# A nanobody against a quercetin 2,3-dioxygenase cupin domain

The target is a bacterial protein containing a quercetin 2,3-dioxygenase C-terminal cupin domain, and the sequence used may be just one domain of it.

Target sequence: MRLLGSRDGRDGSISIHQDVNLYTAVLQEGETVSHALADKRVAWLQVVRGAVHLNDQMLTAGDGAAIAQESQITLQGASNDSEVLLFNMAA

The site spans several strands, which bear Val20, Leu22, Val42, Trp44, Gln46, Arg49, Phe87 and Met89, and adjoining loops, including the stretch from Ile14 to Gln18.

Starting nanobody: QVQLVESGGGLVQPGGSLRLSCAASGFTFSTALMNWYRQVPGQGLEWVTSIYEGLPPFYADSVKGRFTVSRDNPKSTVSLQMNSLKPEDTGVYYCMAFEASGGGIKHWGQGTQVTVSS

The two are predicted to dock like this:
Amino acid sequence: MRLLGSRDGRDGSISIHQDVNLYTAVLQEGETVSHALADKRVAWLQVVRGAVHLNDQMLTAGDGAAIAQESQITLQGASNDSEVLLFNMAA
Amino acid sequence: QVQLVESGGGLVQPGGSLRLSCAASGFTFSTALMNWYRQVPGQGLEWVTSIYEGLPPFYADSVKGRFTVSRDNPKSTVSLQMNSLKPEDTGVYYCMAFEASGGGIKHWGQGTQVTVSS
């Protein structure tokens, strides 16, 4: 996943005055990415277009999911050019 | 208690404009991810836009270029300016706040009806 925004502006991301890391991914069908979710963080996953599997659950464009109390988020493209946003936020 | 109250819905001709508002209370607004969703007749709930303080807004492809979301943290409000409205935009529009503090909680408004018809 690519970092788009963060509190310290690291890795070329936009500097935000909030404790959030914003990530994006574009996945082809069958392509898998993983994201570590540290203790005391929660995530919001937004499917912008296409479809992905979040663990074993299928999400399609317009779906969103709250993710908490997981150490790892695993996404797999369920169609080509599937785009997601992941907001990793302090709980 | 948490409240999200949408307003500004109504009947409008195709090509017209509406401005929706969402008044929020009872939680820390400035650190919430604010969203608009819509329930289109005969379809499921559809994401429209998301806005987080300090980031550019994000839009569904179906509304990009026509809708503009903004937030006013001092007033705890989110607004949705809807231009070039189409019959396909008809639905109930919901404000949703995702509050990360407290372990990730979603708050929903009651919705406001938007009808685009001649």

Numbering runs sequentially along each chain, not by an antibody scheme. All structures and binding outcomes here are computer predictions, not measurements. Each variant mutates the incumbent, the best design so far, and is compared with it.

## Around the three CDR loops

Problem: What do Thr31Leu in CDR1 and Gly103Ile in CDR3 do together?

Solution: The predicted effect is neutral, and neither is kept. Position 31 still only brushes the target. Ile103 settles against target Ala68 and Gln69, where glycine made glancing contact at most, but binder Phe98 loses target Ala43.

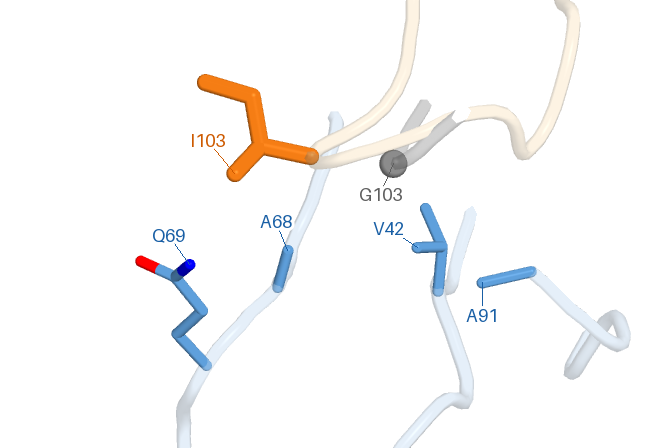
Gly103Ile near Val42, Ala68, Gln69 and Ala91, with the old side chain gray, the new one orange and target residues blue. Only one of the repeated predictions is pictured each time, with dashes for its possible hydrogen bonds; the text counts only contacts that most of the models share.

Problem: How does Ala100Met in CDR3 fare?

Solution: The modelled interaction gets much weaker, with no reliable placement of the nanobody. Ala100 rests on target Met89, probably in a space too tight for a long side chain.

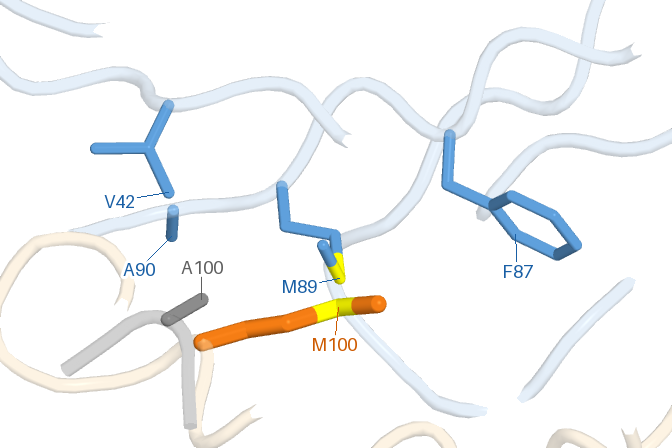
Ala100Met laid onto the earlier pose, near target Val42, Phe87 and Met89.

Problem: What follows from Tyr59Lys in CDR2?

Solution: By the model, binding is about as likely as before, so the incumbent stays. Neither side chain touches the target consistently, which may explain why the added charge matters little.

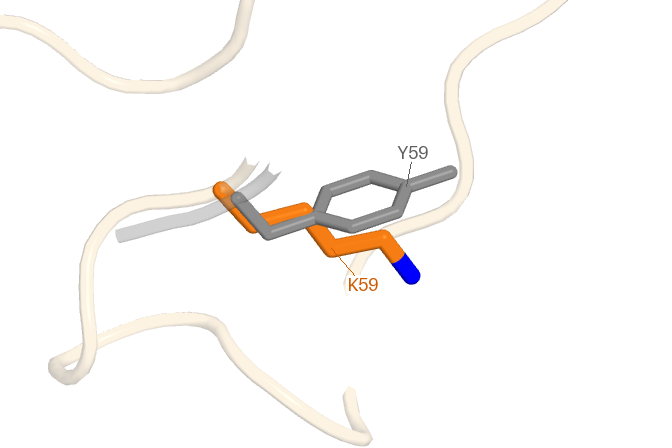
Tyr59Lys, with no target residue near enough to draw.

Problem: What happens with Ser50Asp in CDR2 and Gly102Asn in CDR3?

Solution: The predicted effect is strongly negative, and no dependable pose emerges. Ser50 only grazed target Gln46, and Gly102 target Ala91. A carboxylate near the nonpolar face could be costly, as could losing glycine's flexibility; the pair leaves this unresolved.

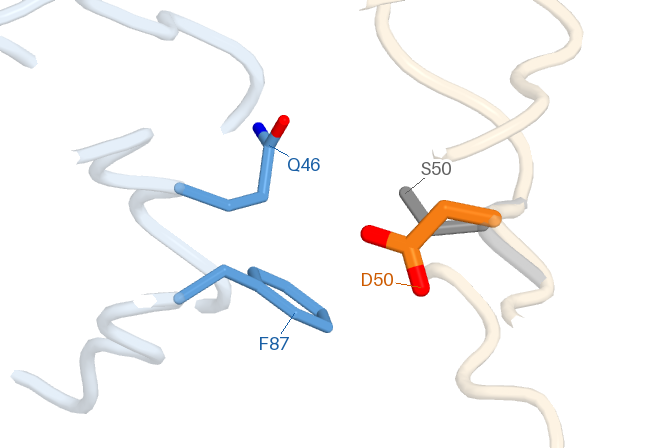
Ser50Asp laid onto the earlier pose, near target Gln46 and Phe87.

Problem: What does Leu33Phe in CDR1 change?

Solution: The modelled interaction gets weaker. Both residues lie against target Trp44 and Phe87. Elsewhere, hydrogen bonds to target Gln18 and Gly62 appear, while binder Phe98 loses Ala43. The contacts give no clear cause, though leucine may fit the aromatic pair better.

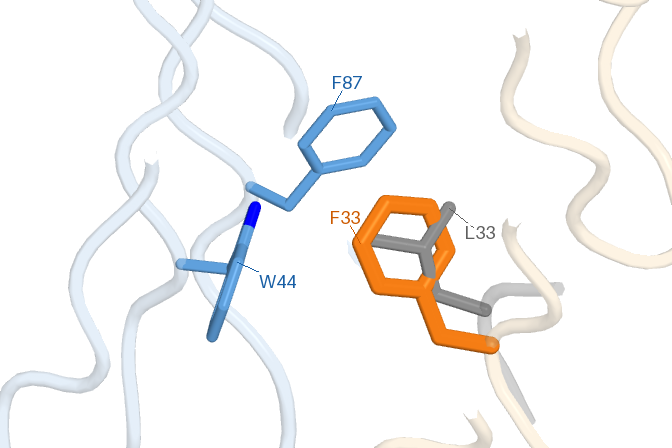
Leu33Phe beside target Trp44 and Phe87.

## CDR2 and CDR3 on the strands and loops

Problem: What is the effect of Tyr52Met in CDR2?

Solution: The modelled interaction gets stronger, and this variant becomes the incumbent. Tyrosine lay against target Gln18, Val20 and Met89; methionine keeps the last two and reaches Phe87. The backbone of binder Glu53 also gains a hydrogen bond to Gln18. A side chain without a polar hydroxyl plausibly suits this greasy patch.

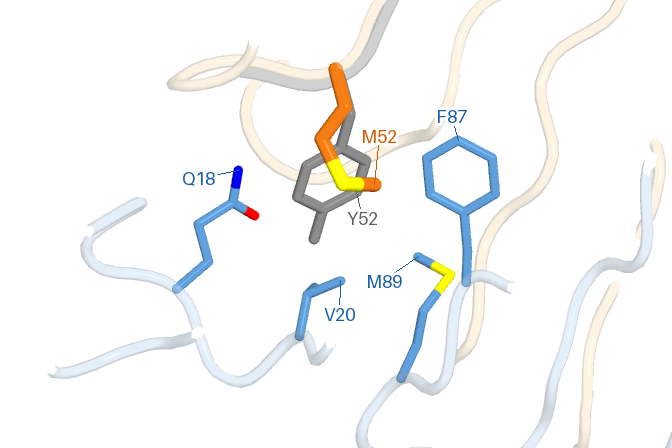
Tyr52Met among target Gln18, Val20, Phe87 and Met89.

Problem: How does Gly54Asp in CDR2 compare?

Solution: The predicted effect is negligible, so it is not kept. Glycine skimmed the target loop, whereas aspartate presses on Ile16 and His17 and hydrogen-bonds to His17, backbone included. Binder Glu53 loses its bond to Gln18, perhaps cancelling the gain.

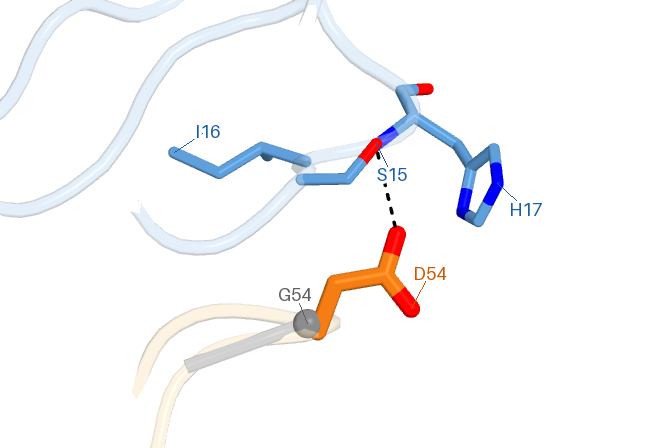
Gly54Asp beside target Ser15, Ile16 and His17.

Problem: What comes of Ala100Ile with Gly103Met in CDR3?

Solution: This variant is far less likely to bind, by the model, and finds no convincing pose. Crowding between position 100 and target Met89 would fit the earlier methionine result, though Met103 may contribute.

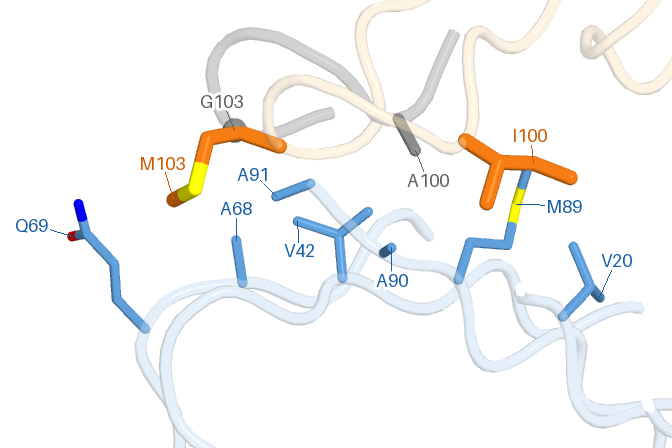
Ala100Ile and Gly103Met laid onto the earlier pose, near target Val42, Ala68 and Met89.

Problem: And Ala100Val with Gly103Phe?

Solution: Again the predicted effect is strongly negative, with the pose uncertain. Even valine may be too bulky against target Met89, but its effect cannot be separated from that of Phe103.

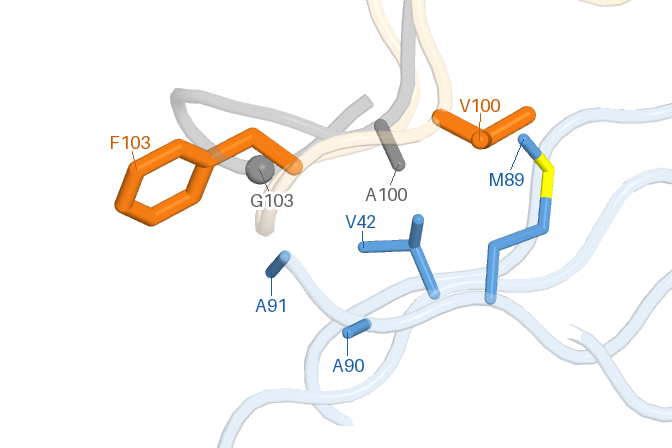
Ala100Val and Gly103Phe laid onto the earlier pose, near target Val42, Met89 and Ala91.

Problem: What do Met52Phe and Phe58Leu in CDR2 do?

Solution: The modelled interaction holds steady, and the incumbent remains. Phe52 keeps target Val20 and Met89 but trades Phe87 for Gln18. Leu58 covers target Leu22, Leu85 and Phe87, as phenylalanine did. Both positions seem to allow some nonpolar variation, at least together.

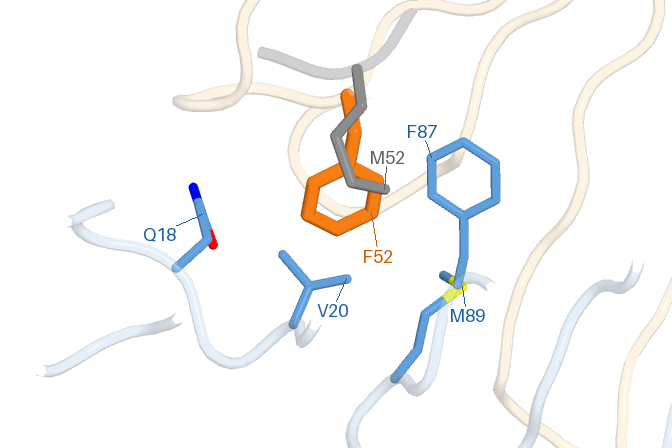
Met52Phe among target Gln18, Val20, Phe87 and Met89.

Problem: How do Gly54Thr in CDR2 and Lys106Leu in CDR3 fare?

Solution: Binding becomes less likely, by the model. Thr54 meets target His17 without aspartate's hydrogen bonds, and Leu106 lies on Trp44 as lysine did. Binder Met52 loses target Met89 and binder Pro56 loses Ile14, suggesting a shifted CDR2, but either mutation could be responsible.

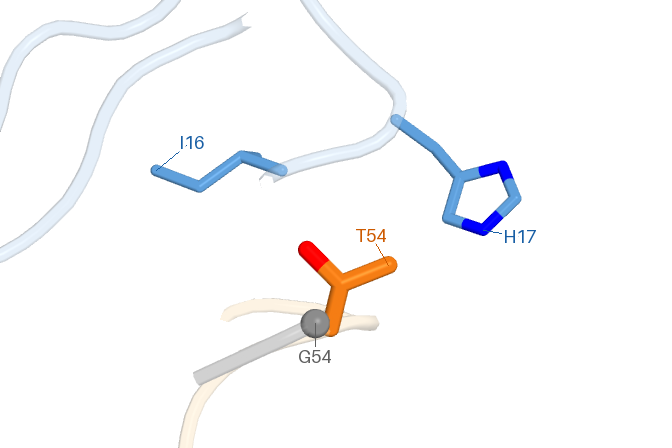
Gly54Thr beside target Ile16 and His17.

Problem: What results from Phe98Trp and Gly103Tyr in CDR3?

Solution: The predicted effect is negative. Trp98 retains phenylalanine's partners, target Val42, Ala43, Trp44, Ala66 and Met89, while Tyr103 leans on Ala68 and Gln69. The larger rings may strain the fit, though the contacts do not show it.

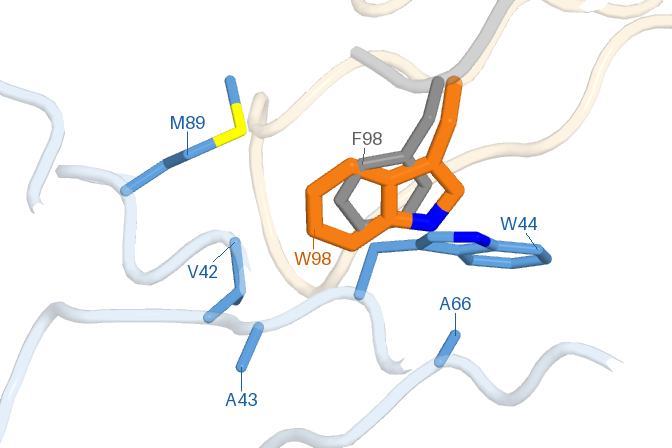
Phe98Trp among target Val42, Ala43, Trp44, Ala66 and Met89.

Problem: What about Leu33Arg in CDR1 with Ser101Ile in CDR3?

Solution: The modelled interaction gets far weaker, leaving no trustworthy pose. Leu33 sat on target Trp44 and Phe87, while Ser101 hardly reached Ala91. Burying a charge at 33 is the likelier problem, although it is not isolated.

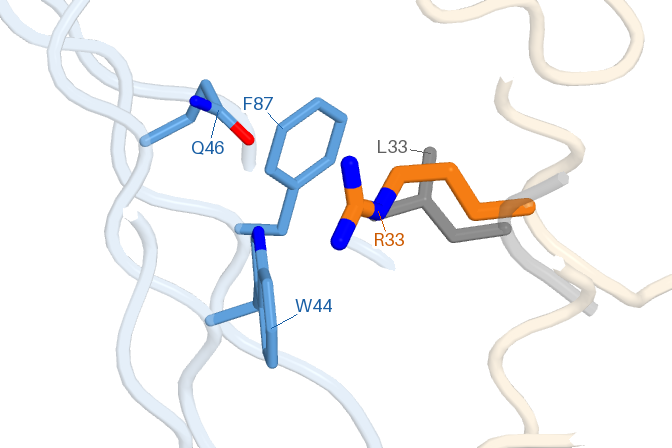
Leu33Arg near target Trp44, Gln46 and Phe87.

Problem: What does the charge reversal Glu53Arg in CDR2 do?

Solution: It has no clear predicted effect and is set aside. Both residues hydrogen-bond to target Gln18 through their backbone, which needs no particular side chain.

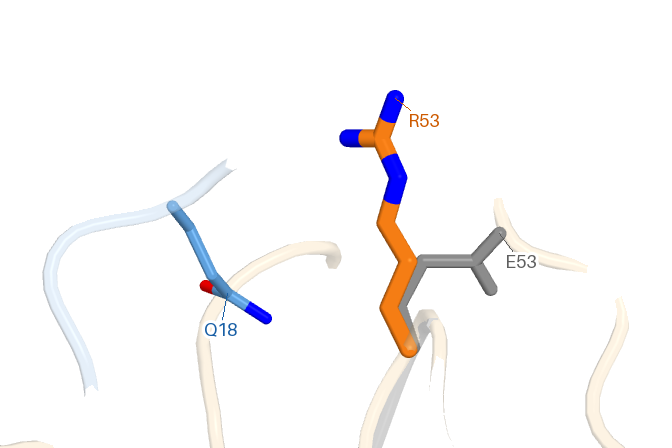
Glu53Arg beside target Gln18.

Problem: What happens when Ser50Ile accompanies Gly54Asp in CDR2?

Solution: The predicted effect is positive, and both pass into a new incumbent. Ser50 had no lasting contact, but isoleucine reaches target Phe87. Asp54 again touches Ile16 and bonds to His17. These gains apparently outweigh the lost contacts of binder Tyr37 with Gln46, Glu53 with Gln18 and Phe58 with Phe87. Since Asp54 alone was neutral, Ile50 probably matters, by itself or in partnership.

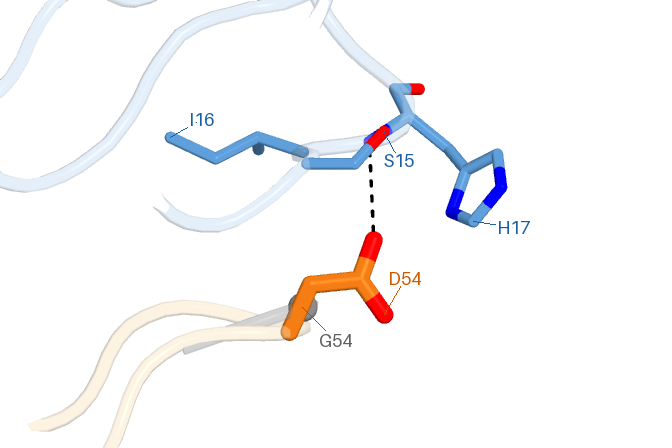
Gly54Asp next to target Ser15, Ile16 and His17.

## The nonpolar face and the His17 loop

Problem: How do Ser30Pro in CDR1 and Phe98Tyr in CDR3 compare?

Solution: The variant is less likely to bind, by the model. Position 30 still just brushes target Gln18, and Tyr98 keeps Val42, Trp44, Ala66 and Met89. With contacts unchanged, a hydroxyl in nonpolar surroundings and a stiffened CDR1 are both possible causes.

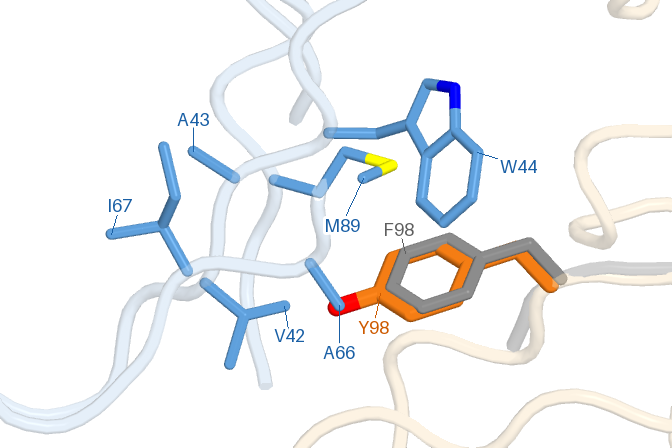
Phe98Tyr among target Val42, Trp44, Ala66 and Met89.

Problem: What do Leu33Arg in CDR1 and Leu55Glu in CDR2 bring?

Solution: A sharply weaker modelled interaction, with no settled pose. Leu33 covered target Trp44, Phe87 and Met89, and Leu55 covered Ile14, Ile16 and Leu22. Each mutation puts a charge on a hydrophobic patch, so either could be enough.

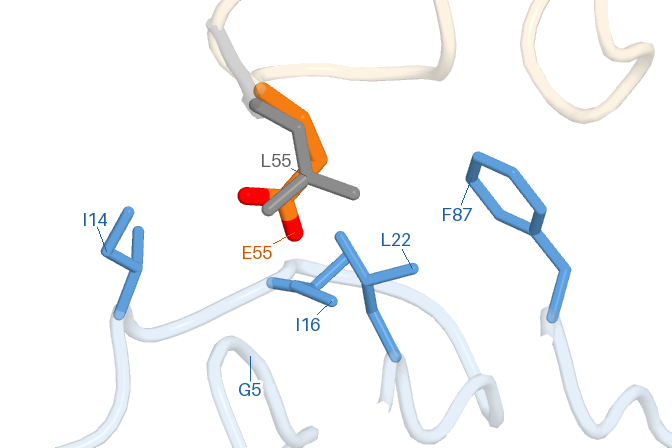
Leu55Glu laid onto the earlier pose, near target Ile14, Ile16 and Leu22.

Problem: What follows from Glu53Arg with Leu55Ile in CDR2?

Solution: By the model, binding is more likely, and the pair joins the incumbent. Arg53 lies against target His17, whereas glutamate only skimmed Ile16 and Gln18. Ile55 keeps leucine's three partners. Binder Thr31 gains a backbone hydrogen bond to Gln18 and Met52 reaches Ile16, while Pro56 loses Ile14. The loop may seat better, but neither mutation is tested alone in this background.

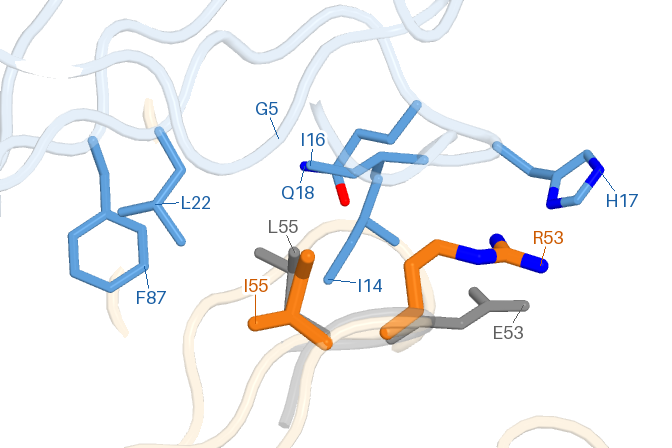
Leu55Ile and Glu53Arg near target Ile14, Ile16, His17 and Leu22.

Problem: What does Phe98Leu in CDR3 do?

Solution: The predicted effect is severely negative, and the nanobody has no reliable pose. Phenylalanine spanned target Val42, Trp44, Ala66 and Met89; leucine is probably too small to replace that flat ring.

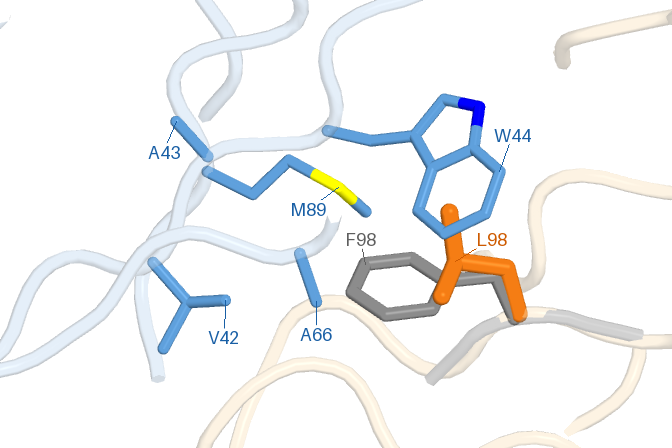
Phe98Leu laid onto the earlier pose, among target Val42, Trp44, Ala66 and Met89.

## The whole interface

The best design carries Ser50Ile, Tyr52Met, Glu53Arg, Gly54Asp and Leu55Ile, all in CDR2. Its modelled interaction is much stronger than the starting nanobody's, and its interface is predicted with confidence.

Final nanobody: QVQLVESGGGLVQPGGSLRLSCAASGFTFSTALMNWYRQVPGQGLEWVTIIMRDIPPFYADSVKGRFTVSRDNPKSTVSLQMNSLKPEDTGVYYCMAFEASGGGIKHWGQGTQVTVSS

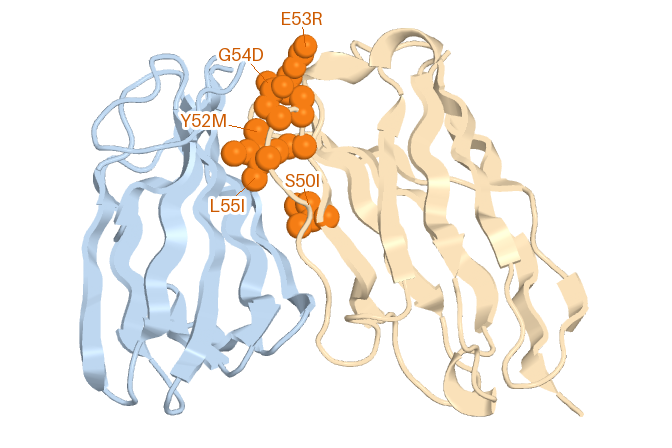
The final complex, with the target pale blue, the binder pale orange and the side chains that differ from the start as orange spheres.

The predictions favor closely fitted nonpolar side chains over the target's strands: binder Leu33 on Trp44 and Phe87, Phe98 between Val42, Trp44, Ala66 and Met89, and a small Ala100 against Met89. In CDR2 they favor Ile50 and Met52 around target Phe87, Ile55 on Ile14, Ile16 and Leu22, and a hydrophobic residue at 58.

Polar groups suit the edges. Binder Asp54 and Arg53 engage target His17, though each helps only as part of a pair. Binder Trp47 on target Val48 and the salt bridge from binder Asp61 to target Arg49 persist but are untested.

The predictions disfavor enlarging position 100, leucine at 98 and phenylalanine at 33. On the less certain evidence of paired mutations, they also argue against charges at 33, 50 or 55 and larger rings at 98.